Researcher: The target is the NADH:ubiquinone oxidoreductase 30kDa subunit domain-containing protein from an Anaerolineae bacterium.

Target sequence: MPARTLLKKLKEALGEHIGQAWVPRPHRAFFTVKREELHDVVEALVKRFDIRHLSTITGVDTGEEIELLYHFWDRDVCFTVKITLPHHQPRIKTLTDIVPGALFYEREVHDLLGVEFEEHPDLSPLVLPEGWEDGHPLLKDWSPPEEN

Starting minibinder: MKKKIIKIYRIIYLFYRIIFRLREIFDYYEDRNGGDDEDDDDFEEFDEDEIFELLKQPFKNVIYIFKKKIKELK

The two are predicted to dock like this:
Amino acid sequence: MPARTLLKKLKEALGEHIGQAWVPRPHRAFFTVKREELHDVVEALVKRFDIRHLSTITGVDTGEEIELLYHFWDRDVCFTVKITLPHHQPRIKTLTDIVPGALFYEREVHDLLGVEFEEHPDLSPLVLPEGWEDGHPLLKDWSPPEEN
Amino acid sequence: MKKKIIKIYRIIYLFYRIIFRLREIFDYYEDRNGGDDEDDDDFEEFDEDEIFELLKQPFKNVIYIFKKKIKELK
Repeated sequence: MPARTLLKKLKEALGEHIGQAWVPRPHRAFFTVKREELHDVVEALVKRFDIRHLSTITGVDTGEEIELLYHFWDRDVCFTVKITLPHHQPRIKTLTDIVPGALFYEREVHDLLGVEFEEHPDLSPLVLPEGWEDGHPLLKDWSPPEEN
Repeated sequence: MKKKIIKIYRIIYLFYRIIFRLREIFDYYEDRNGGDDEDDDDFEEFDEDEIFELLKQPFKNVIYIFKKKIKELK
């Protein structure tokens, strides 16, 4: 019930920004947002709902799209905001200006999937070896380079 | 030797976090398939084999990168 109650409040406030939604368990919810609307949605989560805890950002390359999952906590509810990026144009605005905790999560996603976080203060490598030029290892068609 | 050990712990911690996060992707797709409430929107369902195939190669690649990162310390 807590997750459904939270989702109803979010839908009432954010309406058209919330796409598909899913509540599989009483304390777990999911909903989709368009990539160009994510920053406004997260700003509202912080300012209107005092939801400040971003636990992580995860991503997966499905072949046609890159899906990003933003996992937030509100008390005892974990809800996930999913956005999709076109595979050939994987670009989205950074959340670091409103959720400072996104700093390293976005660097990890950039390293591993090649997502460009616009206006991020420092996308230097975090996970990848120094001097890495062999692409982004979590992309679906990526293979290790031959060893020299 | 102390400096090298500290760097190794940092690398292990980083990759432990990444593996944990890939598991969260699996849980997302499992939860999507398990919805049972009338308020839920319809989603395209993935069966377990499709979820496995989606994540199999990312797990292998993360292990490869971890090994490369560890080798840099030598």

Modeller: All structures and binding outcomes here come from prediction, not measurement.

Researcher: What happens with phenylalanine in place of Leu54 and tyrosine in place of Glu72, both in the binder's second helix?

Modeller: Predicted binding is essentially unchanged, so the starting design remains the running best. Phe54 rests against target Val60 and Thr62, as leucine did. Tyr72 gives up glutamate's contact with target Pro129 and its hydrogen bond to the Glu130 backbone.

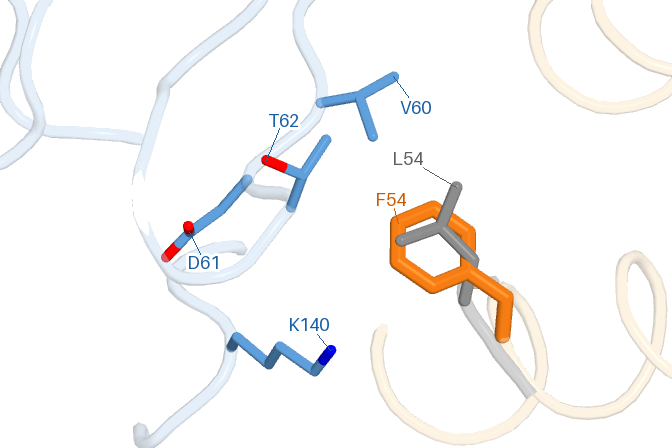
Phenylalanine in place of Leu54 near target Val60 and Thr62, with the old side chain gray, the new one orange and target residues blue. In every panel, a dashed line is a polar contact in that particular model; only those that persist from model to model count as bonds in the text.

Researcher: And alanine in place of Arg21, in the first helix, with glutamine in place of Lys69, in the second?

Modeller: The calculation has no preference, and neither is kept. Ala21 still touches target Thr58 but cannot hydrogen-bond to Thr56. Binder Arg17 picks up that bond, perhaps compensating. Gln69 trades lysine's bond to the target's Leu128 backbone for contact with Pro129.

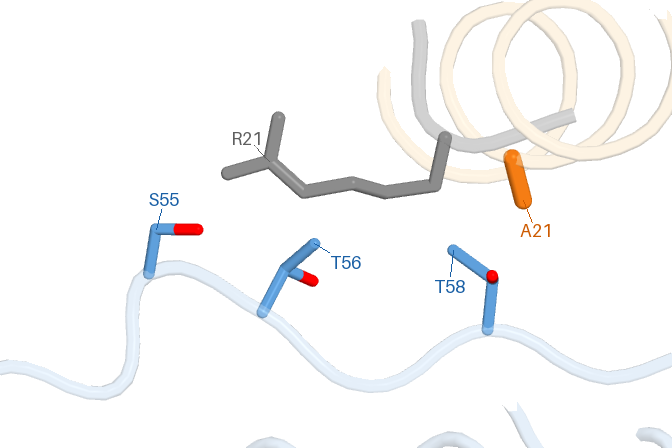
Alanine in place of Arg21, near target Thr56 and Thr58.

Researcher: What about glutamine in place of Glu72 alone?

Modeller: The modelled interaction stays about level, so the running best stands. Glutamine preserves the contact with target Pro129 and the bond to the Glu130 backbone, suggesting that neither needs a negative charge.

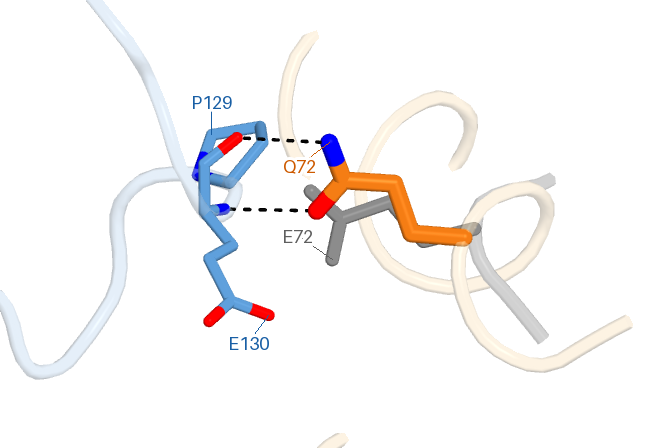
Glutamine in place of Glu72, beside target Pro129 and Glu130.

Researcher: How about leucine in place of Glu24 and phenylalanine in place of Leu55, one in each helix?

Modeller: This is a comparable predicted binder and is not adopted. Leu24 settles against target Thr58 and His71, which glutamate only grazed, while Phe55 finds no lasting partner. Binder Arg21 loses its bond to target Thr56, possibly offsetting the added packing.

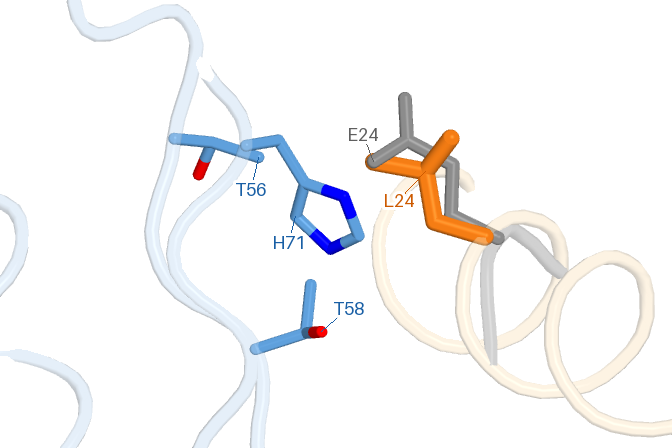
Leucine in place of Glu24, near target Thr56, Thr58 and His71.

Researcher: What does lysine in place of Phe15, in the first helix, do alongside valine in place of Pro58, in the second?

Modeller: Predicted binding is weaker, and both are dropped. Phe15 lay against target Val127, a hydrophobic partner ill suited to a charge, and Pro58 brushed target Leu138. The variant cannot be placed reliably on the target, so its contacts are unknown.

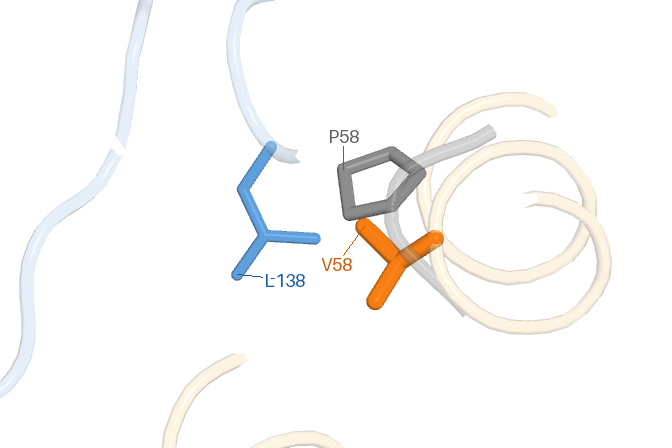
Valine in place of Pro58, near target Leu138.

Researcher: Suppose we take glutamine in place of Arg21 and arginine in place of Lys69?

Modeller: The calculation favors this variant, which becomes the running best. Gln21 retains the bond to target Thr56 and the packing on Thr58 with a shorter, neutral side chain. Arg69 bonds to the target backbone at Leu126 and Val127 instead of Leu128, and leans on Pro129. Its broad guanidinium group plausibly suits this loop's carbonyls, though either mutation could explain the gain.

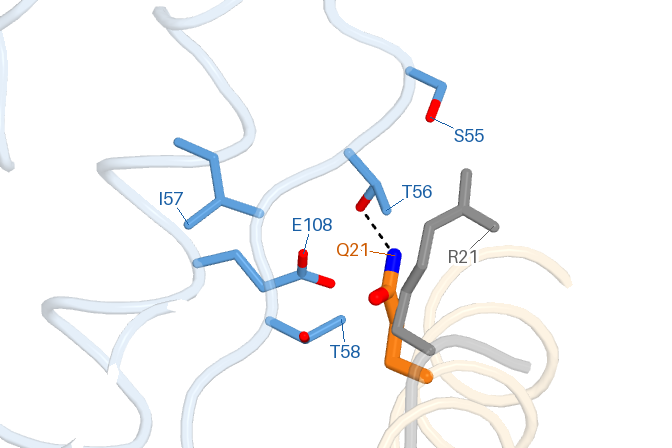
Glutamine in place of Arg21, near target Thr56, Ile57, Thr58 and Glu108.

Researcher: And lysine in place of Arg32, in the first helix, with lysine in place of Asn61, in the second?

Modeller: That is a poorer predicted binder, so neither is carried forward. Lys32, like arginine, sits near the positive charge of target Lys82. Lys61 keeps asparagine's bonds to the target backbone at Pro137 and Trp142 and adds Leu139. Elsewhere, binder Asp37 and Asp40 lose contacts with target Arg4, but the local changes do not explain the decline.

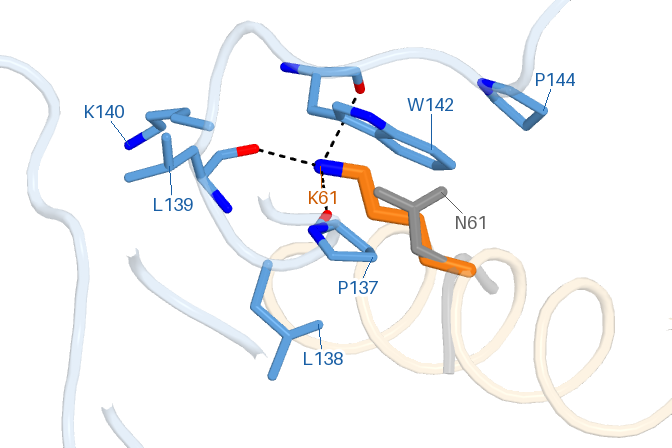
Lysine in place of Asn61, beside the target loop from Pro137 to Pro144.

Researcher: What about lysine in place of Asp41, in the binder's connecting loop, with glutamine in place of Glu72?

Modeller: The modelled interaction gets stronger, and both join the running best. Position 41 exchanges hydrogen bonds to target Ala21 for contact with Trp22, whose ring can accommodate lysine's long chain. Gln72 adds a bond to the target's Glu130 backbone. It made little difference alone, which hints at Lys41, but that was in an earlier design.

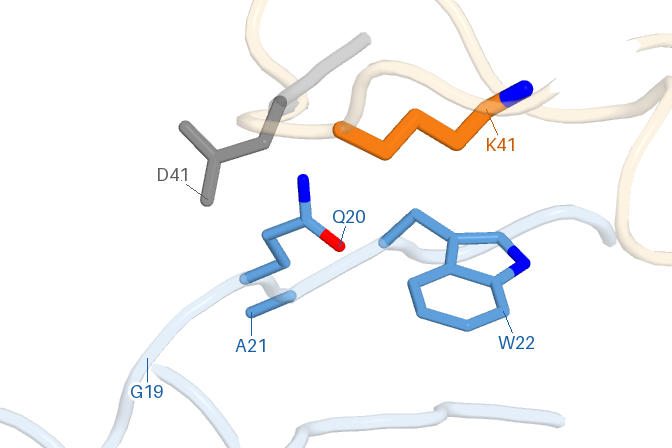
Lysine in place of Asp41, near target Gln20, Ala21 and Trp22.

Researcher: What does leucine in place of Ile18 do in the first helix?

Modeller: Predicted binding is stronger, and Leu18 is kept. It stays against target Leu112 but loses Val127 in this prediction. Nearby, binder Gln21 switches its hydrogen bonding from target Glu108 to Thr56, Thr58 and the Ile57 backbone. Leucine's different branching may seat the helix better along that strand.

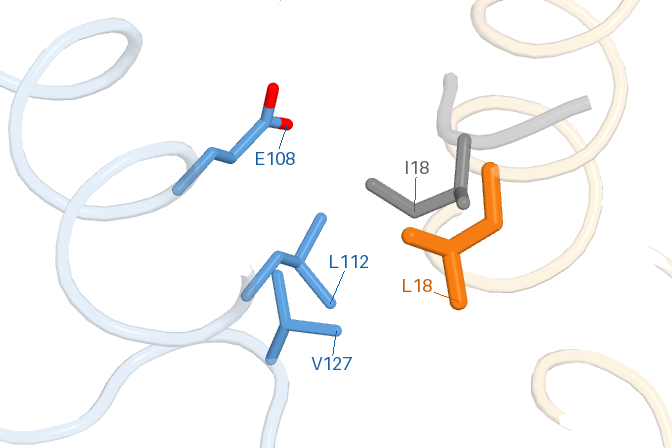
Leucine in place of Ile18, near target Glu108, Leu112 and Val127.

Researcher: And in that same helix, proline in place of Leu14 with asparagine in place of Arg17?

Modeller: The calculation strongly disfavors the pair, and the running best stays. Arg17 formed a salt bridge with target Glu108, bonded to Thr56 and lay against Tyr105. The binder now shifts, bringing Asn17 to target Thr58, Gly59 and Leu138, while position 14 moves from target Val127 to Leu112. Both the lost charge and proline's tendency to break helices could contribute.

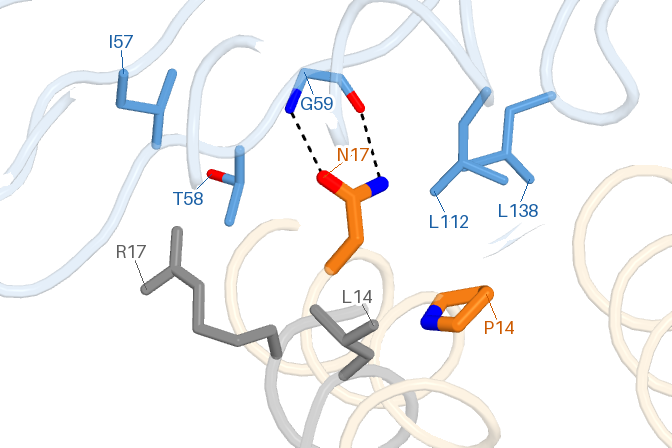
Asparagine in place of Arg17 and proline in place of Leu14, with the old binder overlaid on the new pose, near target Thr58, Gly59, Leu112 and Leu138.

Researcher: How does isoleucine in place of Arg17 fare with leucine in place of Arg69?

Modeller: Predicted binding is much weaker, so both arginines stay. Ile17 touches target Glu108 but cannot pair with its charge. Leu69 keeps contact with target Pro129 but loses the backbone bonds to Leu126 and Val127. Hydrophobic side chains seem poor substitutes where the partners are polar.

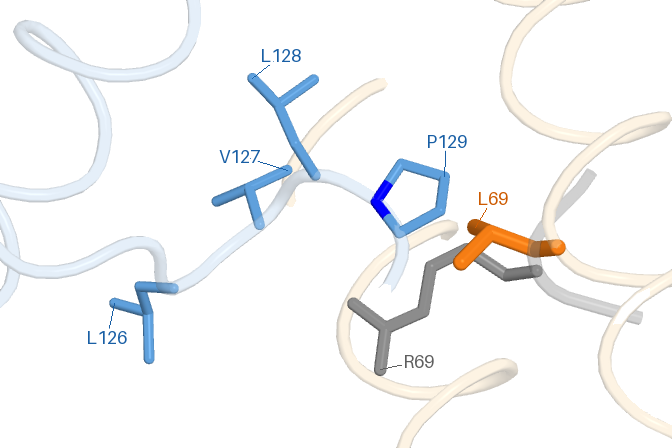
Leucine in place of Arg69, beside target Leu126 through Pro129.

Researcher: And isoleucine in place of Arg17 with glutamate in place of Tyr64, in the second helix?

Modeller: This is a far poorer predicted binder and is discarded. No trustworthy binding arrangement emerges. Besides removing Arg17's salt bridge, it puts a charge where tyrosine nestled among target Trp132, Trp142, Pro144 and Pro145, a surface that probably prefers a ring.

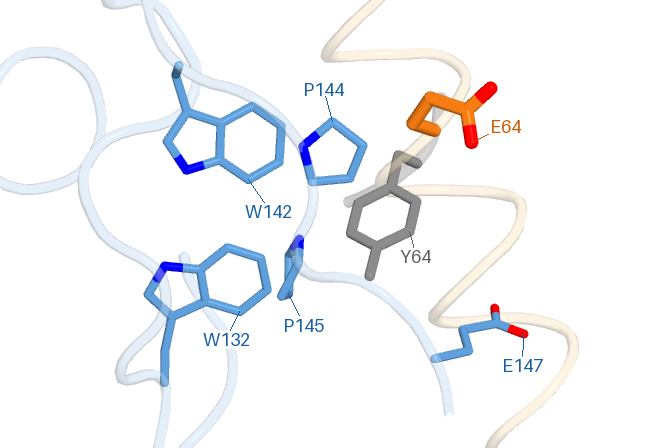
Glutamate in place of Tyr64, near target Trp132, Trp142, Pro144 and Pro145.

Researcher: What about asparagine in place of Tyr29, in the first helix, and glutamate in place of Asp40, in the loop?

Modeller: The modelled interaction gets much weaker, and neither is retained. Tyr29 covered target Val60, and Asp40 paired backbone to backbone with target Ala21. Neither replacement holds a consistent contact. Binder Asp36 also loses its salt bridge to target Arg4, so the loop may be rearranging.

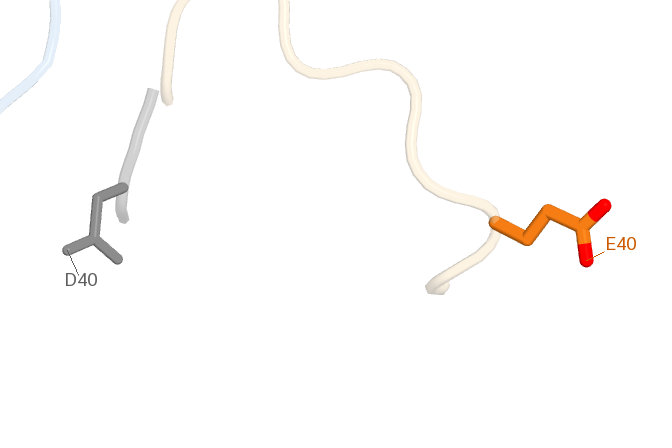
Glutamate in place of Asp40, with the old binder overlaid on the new pose and no target residue close enough to draw.

Researcher: And valine in place of Glu45, in the loop, with lysine in place of Asn61?

Modeller: This variant is a better predicted binder and becomes the running best. Position 45 has no regular target partner before or after. Lys61 extends asparagine's bonding from the target's Pro137 backbone to those of Leu139 and Trp142, and lies against Leu138. Yet it made the same bonds in the disfavored variant with Lys32, so they alone cannot explain the gain.

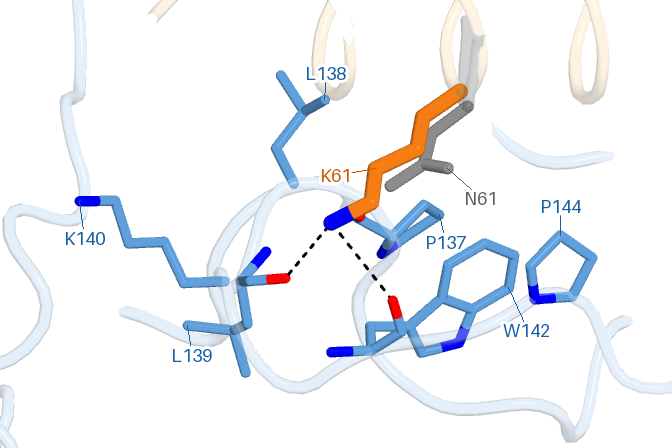
Lysine in place of Asn61, near target Pro137, Leu138, Leu139 and Trp142.

Researcher: What happens with asparagine in place of Asp27, in the first helix, and valine in place of Pro58?

Modeller: Predicted binding is far weaker, so both are left out. Position 27 has no stable target contact either way. Val58 presses on target Leu138 more than proline did, but binder Leu18 loses target Leu112, and binder Tyr28 its bond to target Glu67. Proline may give the second helix a shape that helps it fit.

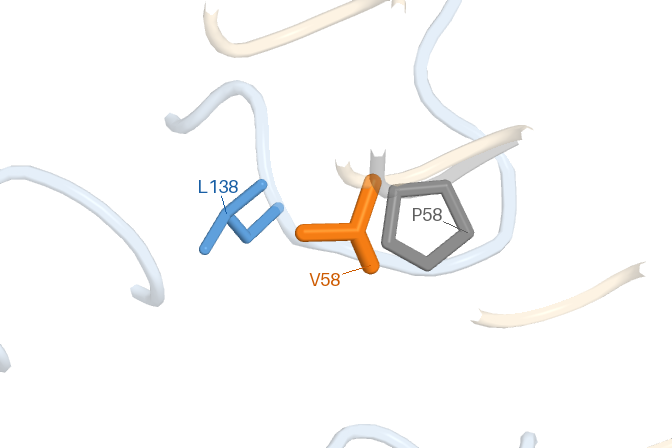
Valine in place of Pro58, beside target Leu138.

Researcher: And asparagine in place of Asp27 with lysine in place of Arg32?

Modeller: The modelled interaction hardly changes, and the running best stands. Lys32 loses arginine's salt bridge to target Glu67 and remains near Lys82, while Asn27 still has no steady partner. That Asn27 is tolerated here points toward Val58 as the previous variant's problem.

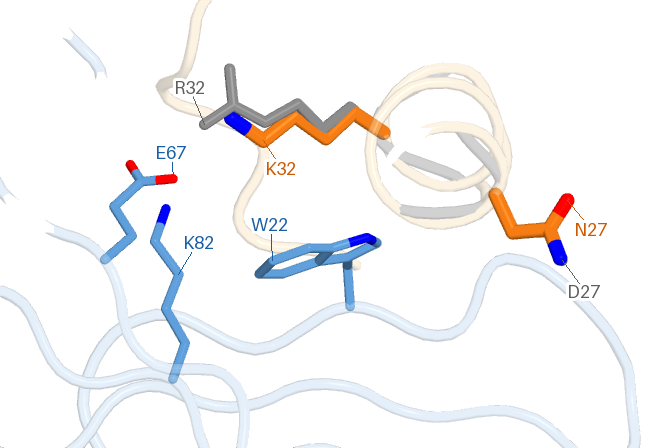
Lysine in place of Arg32 and asparagine in place of Asp27, with target Trp22, Glu67 and Lys82.

Researcher: Which design comes out best overall?

Modeller: The one carrying Leu18, Gln21, Lys41, Val45, Lys61, Arg69 and Gln72. Its interface is confidently modelled, and its predicted binding is far stronger than the starting design's.

Final sequence: MKKKIIKIYRIIYLFYRLIFQLREIFDYYEDRNGGDDEDDKDFEVFDEDEIFELLKQPFKKVIYIFKKRIKQLK

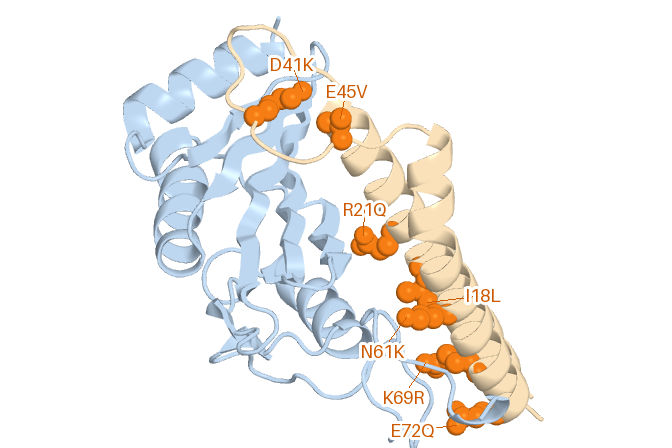
The final complex, with the target pale blue, the binder pale orange and side chains that differ from the start as orange spheres.

Researcher: What does this target want from a binder?

Modeller: In the first helix, the predictions favor arginine at 17 facing target Glu108, leucine at 18 against target Leu112, and glutamine at 21 bonding along target Thr56 to Thr58. Binder Ile25 covers target Val60, and binder Tyr28 lies among target Trp22, Phe30 and Leu69. The loop offers acidic side chains to target Arg4, Asp40's backbone to target Ala21, and Lys41 to target Trp22. In the second helix, the favored design has an aromatic ring at 64 for the target's tryptophans, and long hydrogen-bond donors at 61 and 69 for exposed target backbone.

The predictions argue against replacing binder Arg17 or Pro58, putting proline at 14 or glutamate at 64, and changing Tyr29 and Asp40 together. Those warnings all come from paired mutations, and only Leu18 improves predicted binding as a lone change.